# Side-chain changes in a minibinder against a Methylococcaceae peroxidase

The target is a peroxidase from the Methylococcaceae, or possibly one domain of it. The binding site is formed by several helices and neighboring loops, with a mixture of nonpolar, polar and charged side chains. The binder is a helical protein of 74 residues.

Target sequence: MLYQPINPDLNSLSDTLEKYPRRRVLLFKVMEEIMRNLSPFNKQTRQLLFAYTSDLNQCRLSYDYHKAASLASGLDESVFAALKTDINSAKIDDKLKPILRFIKKLTLTPDQITQADVQQIFDAGWDEHAYFDSVCICAIMNCMNRFVTAIGIDANSPGINHTDKMLFTLGYAG

Starting binder sequence: SYKELFKAIVSMPIEEALELAKDVLENSSKKSKETRELIKSIVDRLEKIVKDDDVSEDNQMWAQWVIFFLIVFF

All the structures and effects on binding described here come from a computational model, and none from a laboratory measurement.

## Round 1: Trp65Phe

What happens when the binder's Trp65, in helix 4, becomes the smaller phenylalanine?

Prediction: The computed affinity decreases sharply, and the starting design stays. Tryptophan touches the target's Met35, Leu61, Ser62, Met144 and Val148 and forms a hydrogen bond with His66. Phenylalanine still meets Met35 and His66, and adds Met31 and a backbone hydrogen bond to target Tyr65, but loses the rest. A single ring with no hydrogen-bond donor probably fills this space less well.

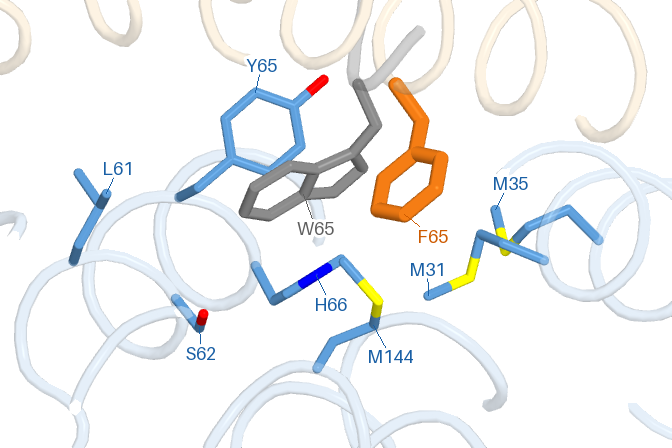
Trp65Phe, with the old side chain in gray, the new one in orange and target residues, including Met35, His66 and Met144, in blue. These views use one predicted model apiece and draw its polar contacts as dashes; only those that persist from model to model count as bonds in the text.

## Round 2: Ser1Leu

How does the design respond to leucine in place of serine at its N-terminus?

Prediction: The variant underperforms in silico, so Ser1 remains. Serine lies against the target's Asp154 and makes a backbone hydrogen bond to Asn156. Leucine instead meets Ile160, Thr163, Asp164 and Leu167, and a backbone bond between binder Lys3 and target Ile153 disappears. The added nonpolar contact apparently does not repay the lost hydrogen bonds.

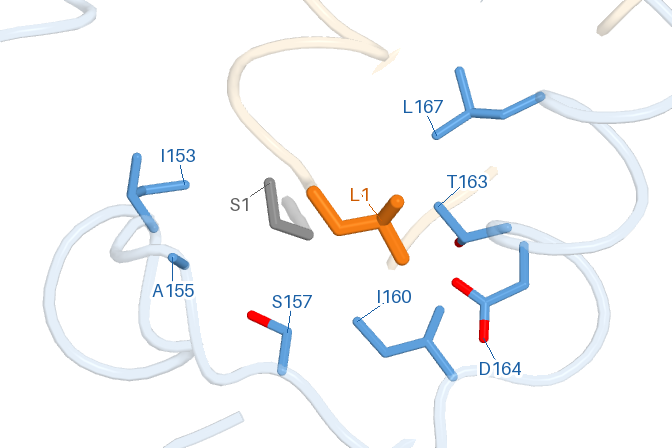
Ser1Leu among target residues including Ile160, Thr163, Asp164 and Leu167.

## Round 3: Phe6Lys

What if a charged lysine replaces Phe6 in the binder's first helix?

Prediction: The expected affinity is essentially unchanged, and the change is not kept. The ring rests against the target's Leu61 and Tyr65, whereas lysine finds no lasting partner. The binder moves a little, bringing its Met61 to target Arg46 and Gln47 and its Trp62 to target Phe28. These gains may offset the losses in helix 1.

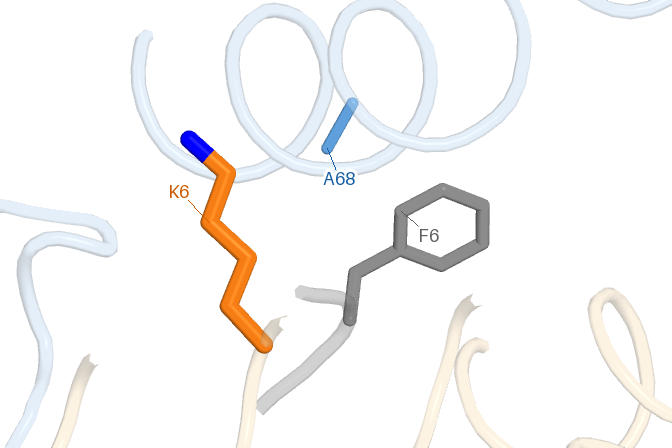
Phe6Lys near target Ala68, with the old binder superimposed on the new pose.

## Round 4: Ile71Leu

Does it matter if the binder's Ile71, in helix 4, becomes its isomer leucine?

Prediction: The modelled affinity increases, making this the best design so far, and Leu71 is carried forward. Isoleucine sits against the target's Thr163, which leucine only grazes, so the local contact does not explain the gain. The binder does resettle, however. Its Phe6, Ile9 and Val10 gain contacts with target Asp64, Tyr65 and Ala68, respectively, while its Tyr2 loses some. Leucine branches farther from the backbone and generally suits helices better, which may allow this new seating.

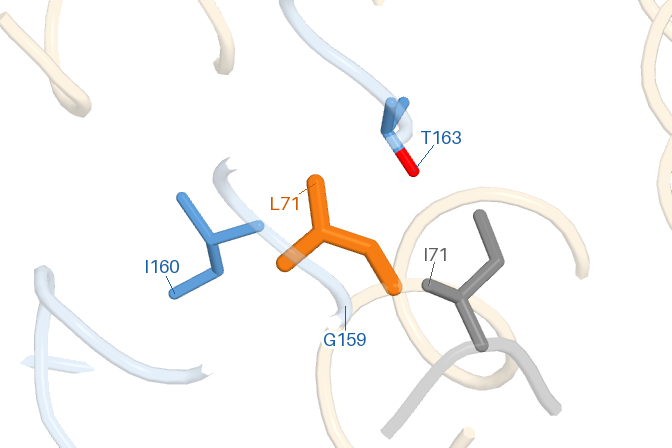
Ile71Leu beside target Gly159, Ile160 and Thr163.

## Round 5: Ala17Met + Glu34Pro

What follows from putting methionine at binder position 17, in helix 2, and proline at 34, in helix 3?

Prediction: The pair gives a much lower predicted affinity and is dropped. Neither residue at position 17 engages the target consistently. Glu34 touches the target's Pro21, a contact that proline loses, and the binder docks differently. Proline, lacking a backbone NH, may disturb helix 3, or methionine may crowd the binder's own fold. The two effects cannot be separated here.

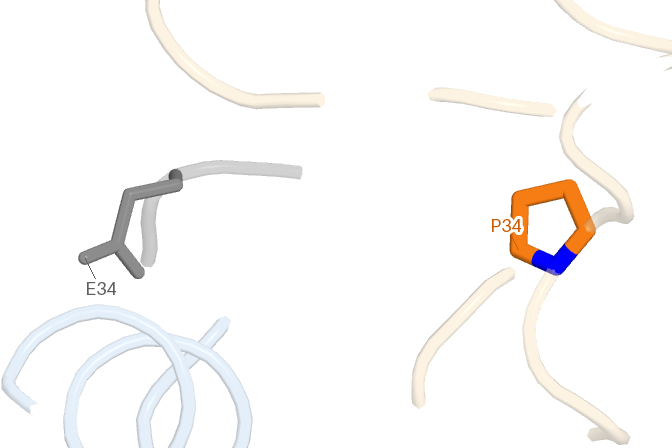
Glu34Pro, with the old binder overlaid on the new pose and no target residue near enough to draw.

## Round 6: Phe73Tyr

What does one added hydroxyl do at the binder's Phe73, at the end of helix 4?

Prediction: Tyrosine underperforms badly in silico, and Phe73 stays. Phenylalanine nestles among the target's Leu17, Met144, Phe147 and Val148, and also touches Arg24, to which it makes a backbone hydrogen bond. The tyrosine variant cannot be placed reliably, so its contacts are unknown. A plausible cause is the cost of burying a polar group in such an oily pocket.

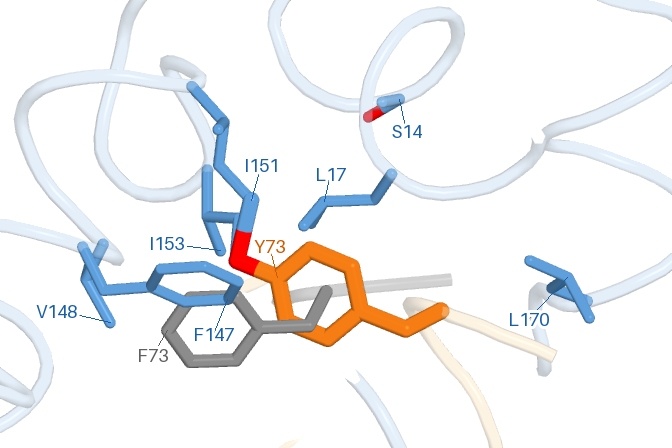
Phe73Tyr with target residues including Leu17, Phe147 and Val148.

## Round 7: Thr35Val

Valine has nearly the shape of threonine, so how do the two compare at binder position 35, in helix 3?

Prediction: With valine the computed affinity is lower, and Thr35 is retained. Threonine forms hydrogen bonds with the target's Glu18 and Arg24. Valine, with a methyl in place of the hydroxyl, holds on to neither, and the binder takes another position. The hydroxyl probably helps to locate helix 3 against these charged residues.

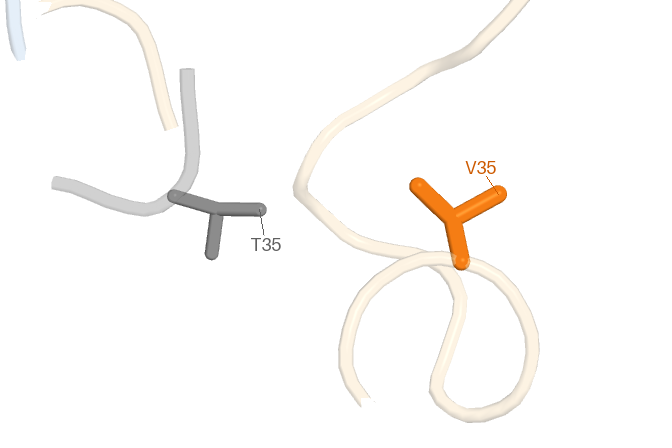
Thr35Val, with the old binder laid over the new pose and no target residue within drawing range.

## Round 8: Glu16Gln + Arg45Lys

What comes of two conservative changes in the binder, glutamine for Glu16 in helix 2 and lysine for Arg45 in helix 3?

Prediction: The expected affinity decreases steeply, and neither is kept. Glu16 only brushes the target's Leu170, while glutamine forms a hydrogen bond with Tyr172. Lysine preserves arginine's salt bridge to target Glu32 but no longer lies against the like-charged Arg36. Elsewhere, the binder's Ile9, Val10 and Phe69 lose contact with target Tyr65, Ala72 and Arg24, respectively. The local contacts hardly account for so large a drop, and neither change can be singled out.

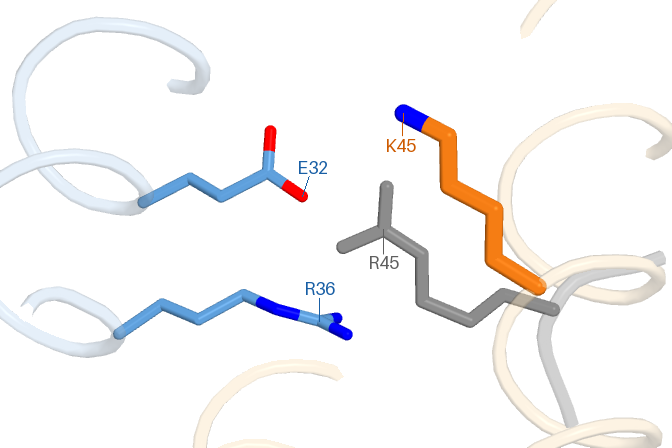
Arg45Lys with target Glu32 and Arg36.

## Round 9: Trp62Tyr

How does tyrosine fare in place of the binder's Trp62, in helix 4?

Prediction: It underperforms by a wide margin in silico and is set aside. Both rings touch the target's Glu32 and Arg36 and hydrogen-bond to Glu32, and tyrosine also reaches Phe28. These similar contacts leave the result unexplained, although the binder as a whole sits differently.

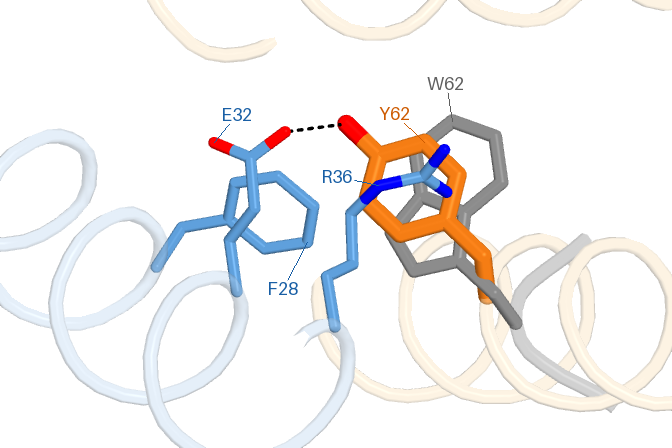
Trp62Tyr with target Phe28, Glu32 and Arg36.

## Round 10: Phe6Ile + Phe68Glu

What if two binder phenylalanines change together, to isoleucine at 6 in helix 1 and glutamate at 68 in helix 4?

Prediction: The modelled affinity is lower, so both rings stay. Phe6 touches the target's Leu61, Asp64 and Tyr65, and isoleucine keeps none of them. Phe68 also leans on Tyr65. Glutamate retains that contact, reaches Met144 and hydrogen-bonds to Ser62 and His66, with the binder docked in another way. The lost aromatic packing or a partly buried charge could outweigh the new bonds.

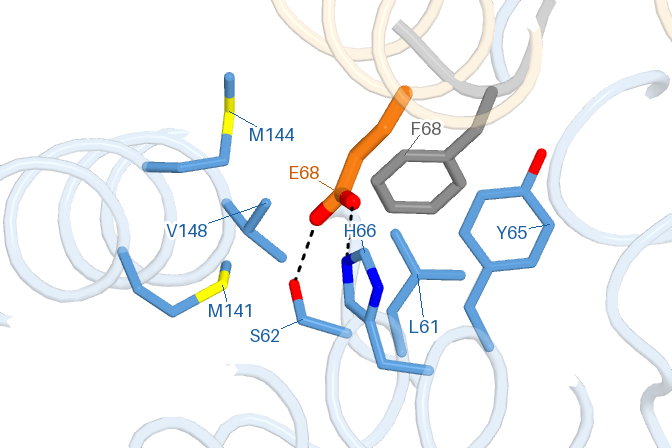
Phe68Glu among target residues including Ser62, Tyr65, His66 and Met144.

## Round 11: Phe6Lys

What does lysine at binder position 6 do now that Leu71 is present?

Prediction: This time predicted affinity decreases, and Phe6 remains. Lysine trades the ring's contacts with target Leu61, Asp64 and Tyr65 for a hydrogen bond to Asn161. The binder slides, and its Val10 parts from target Tyr65 and Ala69. Since the same change is neutral in round 3, the ring seems to matter more once helix 1 is seated against this patch.

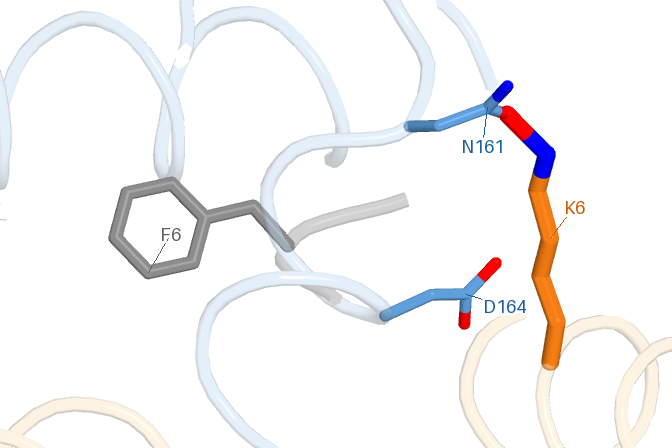
Phe6Lys near target Asn161 and Asp164, with the old binder superimposed on the new pose.

## Round 12: Trp62Tyr + Phe74Ile

What happens when tyrosine at binder position 62 comes with isoleucine in place of the C-terminal Phe74?

Prediction: The pair outperforms the best design so far in silico, and both changes join Leu71. Tyrosine keeps tryptophan's contacts with target Glu32 and Arg36, including the hydrogen bond to Glu32. Isoleucine touches target Arg24, as phenylalanine does, and adds a backbone hydrogen bond to Ser14.

This variant differs from that of round 9 only at position 74, so Ile74 makes the difference when Tyr62 is present, perhaps by letting the chain end settle closer. Ile74 is not tried with Trp62, so whether the tyrosine contributes remains open.

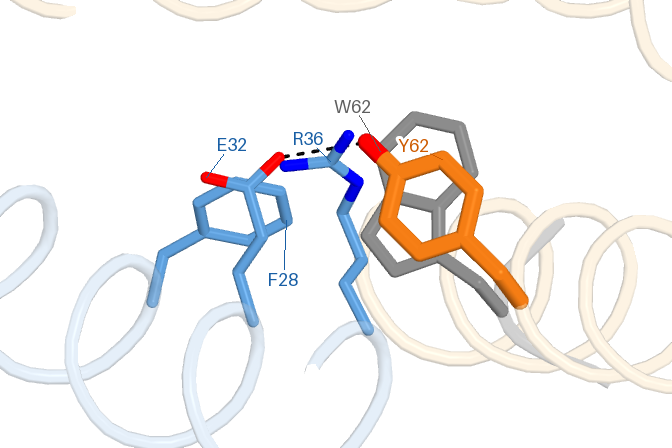
Trp62Tyr in the paired change, with target Phe28, Glu32 and Arg36.

## Round 13: Leu5Val + Glu57Tyr

How does the binder take valine for Leu5 in helix 1, together with tyrosine for Glu57 in helix 4?

Prediction: Its computed affinity is far lower, and the pair is discarded. Leucine reaches the target's Leu167, while the shorter valine has no regular partner. Tyrosine makes fuller contact with target Lys43 than glutamate does, but the overall docking changes. Lost reach, valine's weaker helix preference or the removal of a negative charge near Lys43 could each contribute.

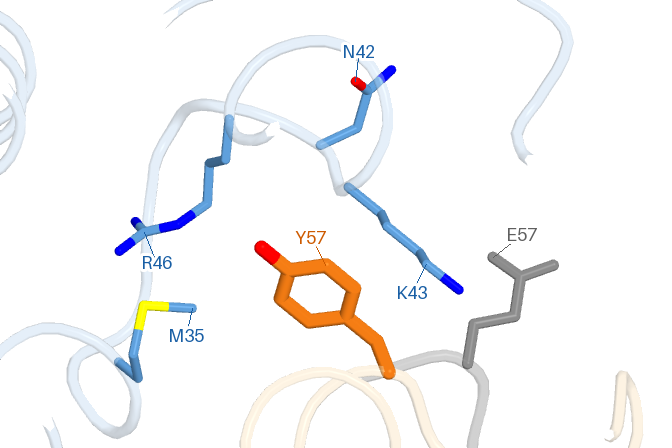
Glu57Tyr with target Met35, Asn42, Lys43 and Arg46.

## Round 14: Asp23Glu

What is the effect of lengthening the binder's Asp23, in helix 2, by one methylene?

Prediction: A large decrease in predicted affinity follows, so Asp23 stays. Aspartate only skims the target's Thr169, and glutamate makes no persistent contact. The binder moves, separating its Tyr2, Leu20 and Trp65 from target Ser157, Met166 and Glu32, respectively. The cost may lie in that movement, since the residue's own contacts explain little.

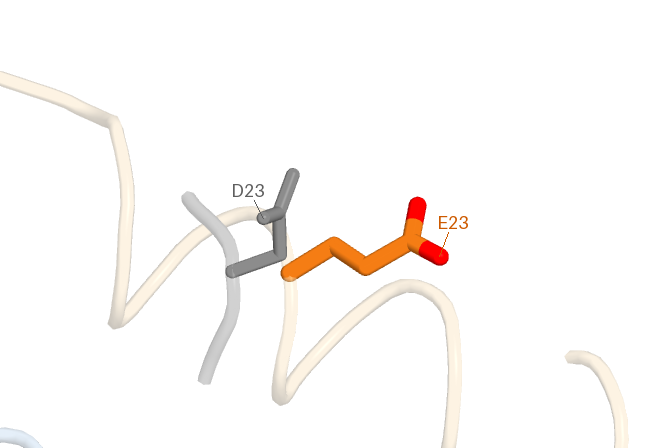
Asp23Glu, with the old binder overlaid on the new pose and no target residue close enough to appear.

## Round 15: Ala8Lys

What if the binder's small Ala8, in helix 1, becomes a long lysine?

Prediction: The expected affinity is higher, and Lys8 is kept. Alanine touches the target's Tyr172, whereas lysine lies along Leu170. The binder's Leu5 moves from target Leu167 to Leu170 and Tyr172, and its Lys31 is no longer close to the like-charged target Arg24. Lys8 forms no salt bridge with the target, so the benefit may come from its hydrocarbon stem and these adjustments.

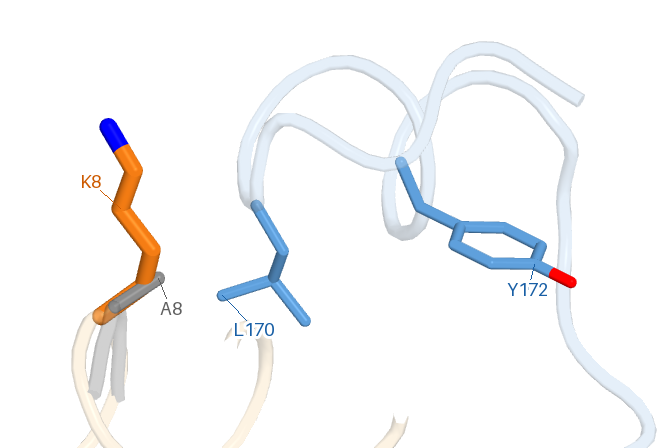
Ala8Lys with target Leu170 and Tyr172.

## The resulting design

The best design overall is that of round 15, carrying Ala8Lys + Trp62Tyr + Ile71Leu + Phe74Ile. Its predicted affinity is far higher than the starting design's, and its interface is modelled with confidence.

Final binder sequence: SYKELFKKIVSMPIEEALELAKDVLENSSKKSKETRELIKSIVDRLEKIVKDDDVSEDNQMYAQWVIFFLLVFI

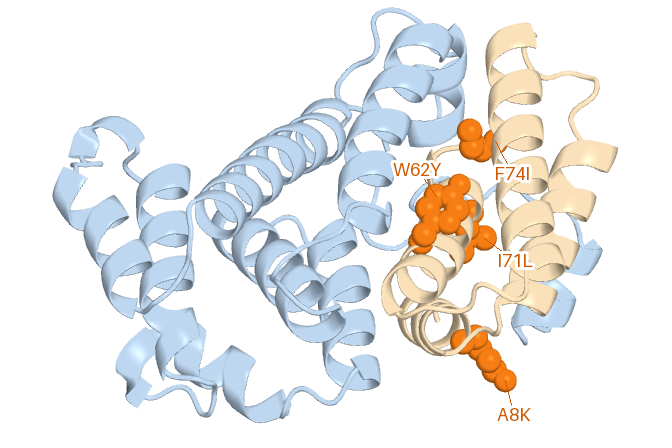
The whole final complex, with the target in pale blue, the binder in pale orange and the side chains that differ from the start as orange spheres.

## What does this target want from a binder?

The predictions favor a largely nonpolar helix 4 at the center of the interface. Binder position 65 prefers tryptophan, which finally lies against target Phe28, Met31 and Met35. Position 73 prefers a ring without a hydroxyl, among target Leu17, Met144 and Val148. Leucine is favored at binder position 71, and tyrosine at 62 fares well only alongside isoleucine at 74.

In helix 1, they favor Phe6, with Ile9 and Val10, around target Tyr65, and the long Lys8 beside Leu5 at target Leu170. Helix 3 supplies polar partners, with the hydroxyl of Thr35 meeting target Glu18 and Arg24, and Arg45 pairing with target Glu32.

The changes to avoid, by these predictions, are a smaller ring at binder position 65, a polar ring at 73, nonpolar replacements for Ser1 or Thr35, and a longer acid at 23. Proline at 34, lysine at 45, tyrosine at 57 and glutamate at 68 are suspect, though each appears only within a pair. Even conservative changes can move the whole binder, so each is best judged in the design that will carry it.